The target, a DinB family protein from a Chloroflexota bacterium: MTQIKQKDPFDLAEALGALEATPQTLKVLLADLPESWLDFTEDAEAWSPRTVLIHFIHNEQTNWLTRTRVILSDAKDKSFTPFRQMPEADEYAPAGTDQLLNQFAKLRKNNLSAMREFDIKSEDLDREGEHPVHGTVTLRQLIATWVVHDYNHTHQIAKSLAKRYIHAVGPWRDNLAILDL

The starting design, a 72-residue minibinder: SVERLKSEAEQLLEVLEPMEPAAVSDEQADRLEELLGLVEDYASTAPGDKRAQRTARRLRALAIAVREARAQ

In silico complex, binder last:
Amino acid sequence: MTQIKQKDPFDLAEALGALEATPQTLKVLLADLPESWLDFTEDAEAWSPRTVLIHFIHNEQTNWLTRTRVILSDAKDKSFTPFRQMPEADEYAPAGTDQLLNQFAKLRKNNLSAMREFDIKSEDLDREGEHPVHGTVTLRQLIATWVVHDYNHTHQIAKSLAKRYIHAVGPWRDNLAILDL
Amino acid sequence: SVERLKSEAEQLLEVLEPMEPAAVSDEQADRLEELLGLVEDYASTAPGDKRAQRTARRLRALAIAVREARAQ
């Protein structure tokens, strides 16, 4: 009896669709909130929602497309450019929430247009690059990471927004897992 | 795992912190910059993880010193 081997789920069109949705998700979550909600931090080490949004923009400019181009190039050396340190938050001040959201949406739109222009074929998803820490990685892994990175930081924003009310919820604090850690 | 990430960062710090920043190789500097980014990304989501917070600060301080040495 031959068992069907379970494949890891990955579909390029689905991944690009998820990436395309992120700017609208962030707009719905943030655009109508007072600026003080964007600047909330639970302590000195925590990122505010504004800082996370700046991180989205920085990664959009410096990470995903650059590394995709390395993998898809004809170069012999497929080593990735090192991750660039995020600019200090004040380098984007006094940019308002709407400015940052619109900047991110424009960058994501342009990056997804570039991704579609690459005409990535199924076999291209197994092409490799060299990550400075992780070693050999594939284009499939990079794109999947891009999708999950969006969710990771969207969750971080939601968690930060929720923690603004950690005391106000009173006894329900014990019920609300998002308020932990 | 997150524990592996933190351990790899600490291992790199043990090697590089005693060195003159100018002696850090291009390969080591690249790995340092990437680890800094990965640890800061994680640490931003876990403000209560004091080990990660301290490791991020050590990585950042070292990366700044290495950048300054390479710029001269």
């Amino acid at each position: 009896m031959t068992q069907i081997k379970q494949k890891d789920p990955f579909d390029l069109a689905e991944a690009l669709g998820a990436l395309e949705a992120t700017p609208q998700t962030l707009k719905v979550l943030l655009a109508d909130l007072p600026e003080s909600w964007l600047d909330f931090t639970e302590d000195a080490e925590a990122w505010s929602p504004r800082t996370v949004l700046i991180h989205f923009i920085h990664n959009e400019q410096t990470n995903w497309l650059t590394r995709t181009r390395v993998i898809l190039s004809d170069a012999k050396d497929k080593s990735f450019t090192p991750f660039r340190q995020m600019p200090e938050a004040d380098e984007y001040a006094p940019a308002g929430t709407d400015q940052l959201l619109n900047q991110f949406a424009k960058l994501r739109k342009n990056n997804l247009s570039a991704m579609r222009e690459f005409d990535i074929k199924s076999e291209d998803l197994d092409r490799e690059g060299e990550h400075p820490v992780h070693g050999t990685v594939t284009l499939r892994q990079l794109i999947a990471t891009w999708v999950v990175h969006d969710y990771n930081h969207t969750h971080q924003i939601a968690k930060s927004l929720a923690k603004r009310y950690i005391h106000a919820v009173g006894p329900w604090r014990d019920n609300l897992a998002i308020l932990d850690l | 795992s997150v524990e592996r990430l933190k351990s790899e960062a600490e291992q790199l710090l043990e090697v590089l912190e005693p060195m003159e920043p100018a002696a850090v190789s291009d390969e080591q500097a690249d790995r340092l910059e990437e680890l800094l980014g990965l640890v800061e990304d994680y640490a931003s989501t876990a403000p209560g993880d004091k080990r990660a917070q301290r490791t991020a600060r050590r990585l950042r301080a070292l990366a700044i010193a290495v950048r300054e040495a390479r710029a001269q």

The site combined target helices bearing His55, Arg67, His149, His153 and Gln156 with loops around Ala46, Phe83 and Val133. The binder's second helix supplied most of the contacts, helped by the following loop and the third helix. All structures and effects on binding were computed, not measured. Each trial edited the best design so far, called the template.

## Trial 1: Positions 31, 45 and 47

Together, Arg31Ala, Thr45Val and Pro47Arg were predicted to be neutral, leaving the template unchanged. In the binder's loop, Arg47 gave up proline's packing against target Glu42 but formed a salt bridge with target Asp43. Val45 kept threonine's contact with target Gln156 and also reached Asn152, while position 31 remained peripheral. Gains and losses may have cancelled.

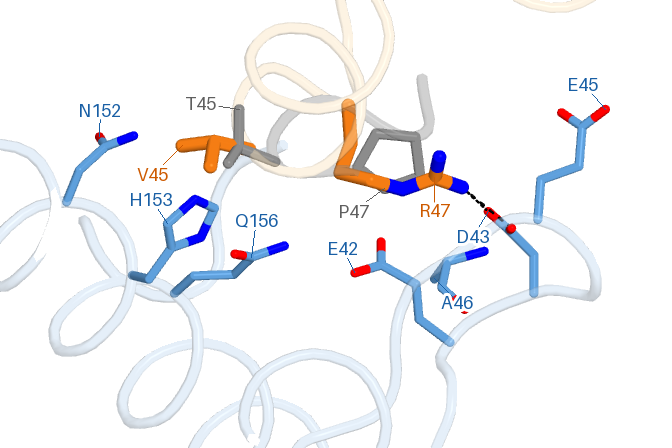
Pro47Arg and Thr45Val near target Asp43 and Gln156, with old side chains gray, new ones orange and target residues blue. Here and below, any dashes link polar atoms that lie close in one sampled model; the text goes by what most predictions agree on, which may be fewer bonds.

## Trial 2: Positions 41, 45 and 47

Asp41Glu, Thr45Val and Pro47Arg were predicted to be beneficial and entered the template. Like aspartate, Glu41 hydrogen-bonded to target His55, His149 and His153, but it also packed against His55 and His153. Its extra methylene may have eased the reach from the second helix. Arg47 again paired with target Asp43. Because this variant also retained Arg31, comparison with trial 1 did not isolate Asp41Glu.

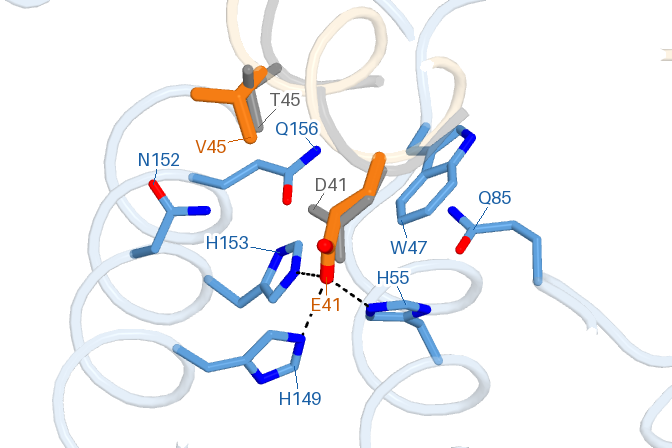
Asp41Glu and Thr45Val with target His55, His149, His153 and Gln156.

## Trial 3: Position 33

Glu33Gln was predicted to be strongly deleterious. Both side chains only grazed the target loop around Phe83 and Arg84, and binder Glu41 lost its packing against target His55. Removing a negative charge near Arg84 may have mattered, but the contacts did not explain so large an effect.

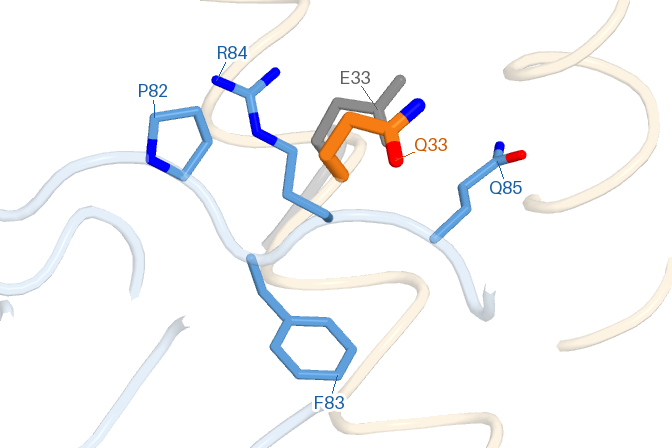
Glu33Gln beside target Pro82, Phe83, Arg84 and Gln85.

## Trial 4: Position 31

On its own, Arg31Ala was predicted to be deleterious. In this template, Arg31 donated a hydrogen bond to the backbone of target Pro132, whereas the short alanine made no lasting contact. A similar cost might have masked a benefit from the other edits in trial 1.

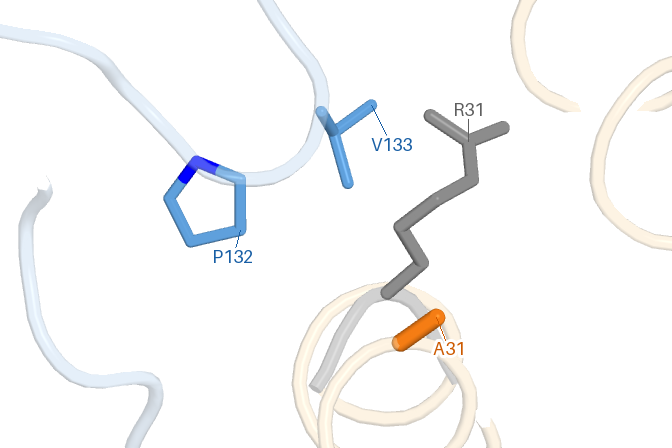
Arg31Ala beside target Pro132 and Val133.

## Trial 5: Position 40

The prediction for Glu40Gly was strongly deleterious. Glu40 had rested against target Gln85, and the variant could not be placed reliably on the target. Glycine removes the side chain and tends to destabilize helices, so either effect could have contributed.

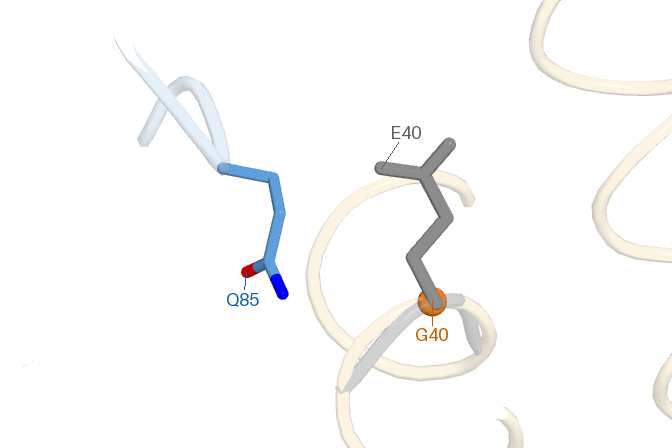
Glu40Gly near target Gln85, with the variant overlaid on the template's pose.

## Trial 6: Positions 34, 35, 47 and 67

The combination of Glu34Leu, Leu35Phe, Arg47Lys and Arg67Trp in the binder was predicted to be strongly deleterious, and its binding geometry was uncertain. Glu34 had formed a salt bridge with the target's own Arg67 and hydrogen bonds to target His131 and the Phe83 backbone. Leucine's side chain can make none of these, a plausible cause, although bulkier Phe35 beside target Val133 or the other edits could have shared the blame.

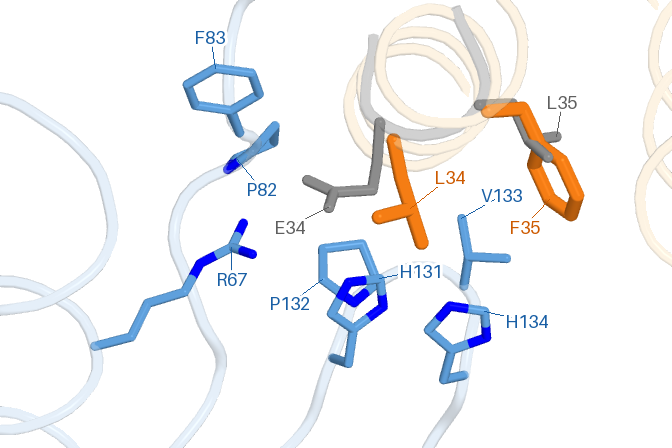
Glu34Leu and Leu35Phe, overlaid on the template's pose, near target Arg67, His131 and Val133.

## Trial 7: Positions 34, 40, 41 and 47

Glu34Asp, Glu40Arg, Glu41Arg and Arg47Glu were jointly predicted to be strongly deleterious, yielding no dependable model of the complex. In the template's arrangement, Arg41 would have crowded the target histidines, Glu47 would have faced the like-charged target Asp43, and Asp34 might have fallen short of its partners. These possible causes could not be separated.

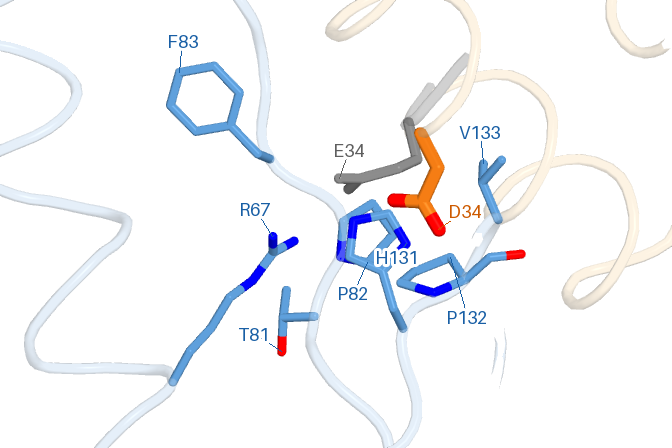
Glu34Asp, superimposed on the template's pose, with target Arg67, Phe83 and His131.

## Trial 8: Position 38

Leu38Gln was predicted to be strongly deleterious. Leu38 had packed from the second helix against target Val133, and with glutamine the binder's placement became uncertain. A polar amide probably suited this hydrophobic contact poorly, since burying it costs hydrogen bonds to water.

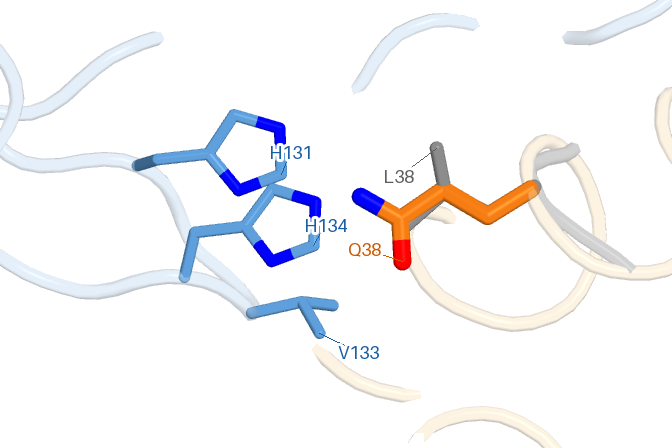
Leu38Gln, laid onto the template's pose, beside target His131, Val133 and His134.

## Trial 9: Positions 8, 14, 19 and 37

Glu8Gln, Glu14Ala, Met19Arg and Gly37Ser were predicted to be beneficial as a set, and all were carried forward. Gly37 had only brushed target Gln85. Ser37 packed against target Phe83 and Gln85, hydrogen-bonded to the Phe83 backbone, and bonded to Gln85 through its own backbone. Elsewhere, binder Glu33 gained packing against target Pro82, while Glu41 lost its packing against target His55.

Position 8 in the first helix stayed marginal, and positions 14 and 19 made no steady contact. Serine, small and able to donate a hydrogen bond, was thus the likeliest contributor, though it was never tested alone.

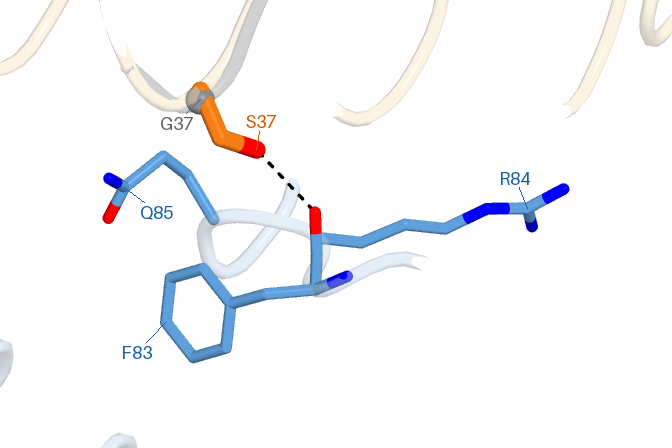
Gly37Ser with target Phe83, Arg84 and Gln85.

## Trial 10: Positions 34, 45 and 48

A strongly deleterious effect was predicted for Glu34Gln, Val45Tyr and Gly48Tyr, with no trustworthy placement of the binder. Glutamine kept roughly the shape of Glu34 but lacked the charge to pair with target Arg67. The tyrosines might also have been too large beside target Gln156 and Leu181.

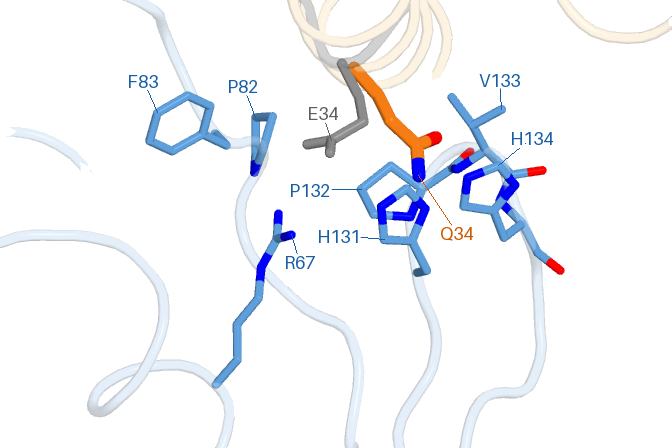
Glu34Gln, overlaid on the template's pose, near target Arg67, Phe83 and His131.

## Trial 11: Position 33

Repeated on the newer template, Glu33Gln was predicted to be deleterious. Here Glu33 packed against target Pro82 and Arg84 and formed a salt bridge with the latter, whereas glutamine kept only the Pro82 contact. The backbone of binder Ser37 also lost its hydrogen bond to target Gln85. The lost salt bridge supported a role for negative charge here.

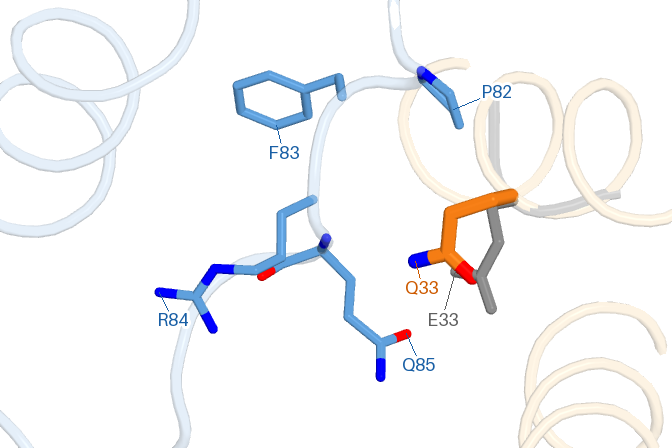
Glu33Gln next to target Pro82, Arg84 and Gln85.

## Trial 12: Position 33

The charge reversal Glu33Lys was predicted to be strongly deleterious, and no reliable complex emerged. Lysine would have replaced attraction to target Arg84 with repulsion, consistent with its faring worse than neutral glutamine on the same template.

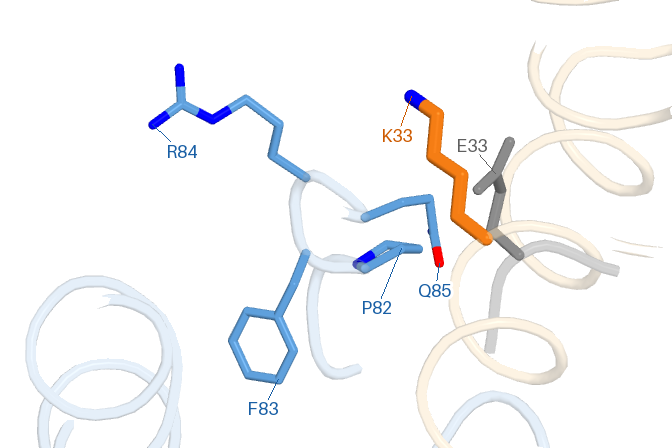
Glu33Lys with target Pro82, Phe83 and Arg84.

## Trial 13: Positions 31, 34, 37 and 41

Combined, Arg31Met, Glu34Tyr, Ser37Tyr and Glu41Asn were predicted to be strongly deleterious, leaving the binding arrangement unresolved. The edits removed the carboxylates facing target Arg67 and the histidines, and put a large ring where serine had fitted against target Phe83. No single edit could be held responsible.

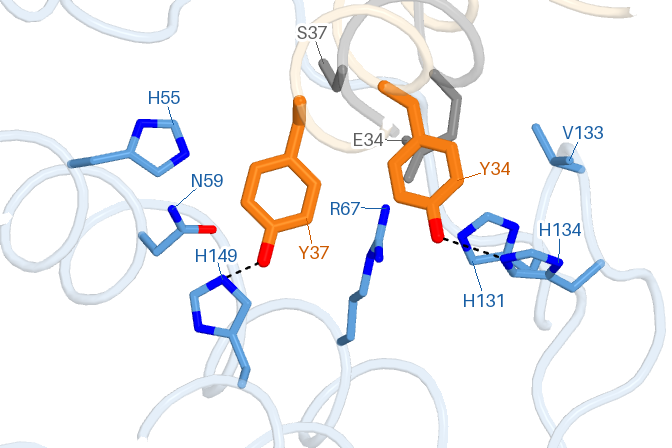
Glu34Tyr and Ser37Tyr with target His55, Arg67, His131 and His149.

## Trial 14: Position 34

For Glu34His, the predicted effect was deleterious. Histidine still packed against the target loops, but a hydrogen bond replaced the salt bridge to target Arg67, and the hydrogen bonds to target Phe83 and His131 disappeared. Binder Glu33 also lost its salt bridge and Ser37 its bond to the Phe83 backbone, suggesting that Glu34 helped position its neighbours.

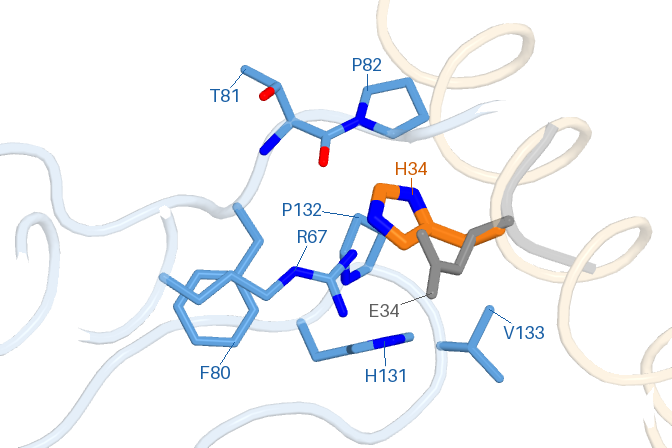
Glu34His among target Arg67, Thr81, Pro82, His131 and Pro132.

## Trial 15: Position 51

Arg51Ser was predicted to be beneficial and was kept. Neither residue at this third-helix position made steady contact with the target, so the contacts did not explain the gain.

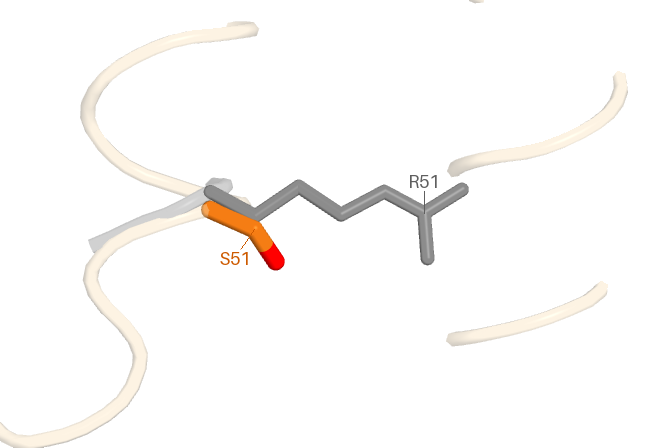
Arg51Ser, with no target residue close enough to be drawn.

## The resulting design

The best design overall came from trial 15: SVERLKSQAEQLLAVLEPREPAAVSDEQADRLEELLSLVEEYASVARGDKSAQRTARRLRALAIAVREARAQ

It carried Glu8Gln, Glu14Ala, Met19Arg, Gly37Ser, Asp41Glu, Thr45Val, Pro47Arg and Arg51Ser, together predicted to be strongly beneficial relative to the start. In its confidently modelled interface, Gln8 also hydrogen-bonded to the backbone of target Val133.

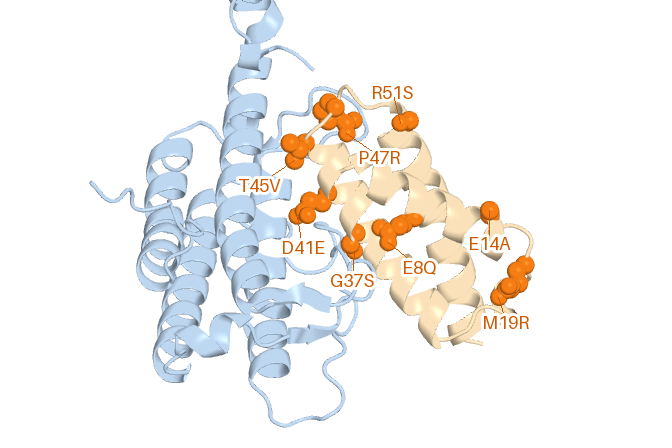
The whole final complex, with the target pale blue, the binder pale orange and side chains that differ from the start as orange spheres.

The predictions favored an acidic face on the binder's second helix: Glu33 for target Arg84, Glu34 for target Arg67, His131 and the Phe83 backbone, and Glu41 for target His55, His149 and His153. They also favored hydrophobic Leu38 against target Val133 and arginine over alanine at 31. Small, polar Ser37, along with Val45 by target Gln156 and Arg47 by target Asp43, had support only from combined edits, as did Glu41. The changes to avoid, by these predictions, were neutralizing or reversing the charge at 33, replacing Glu34, putting a polar amide at 38 and introducing glycine at 40.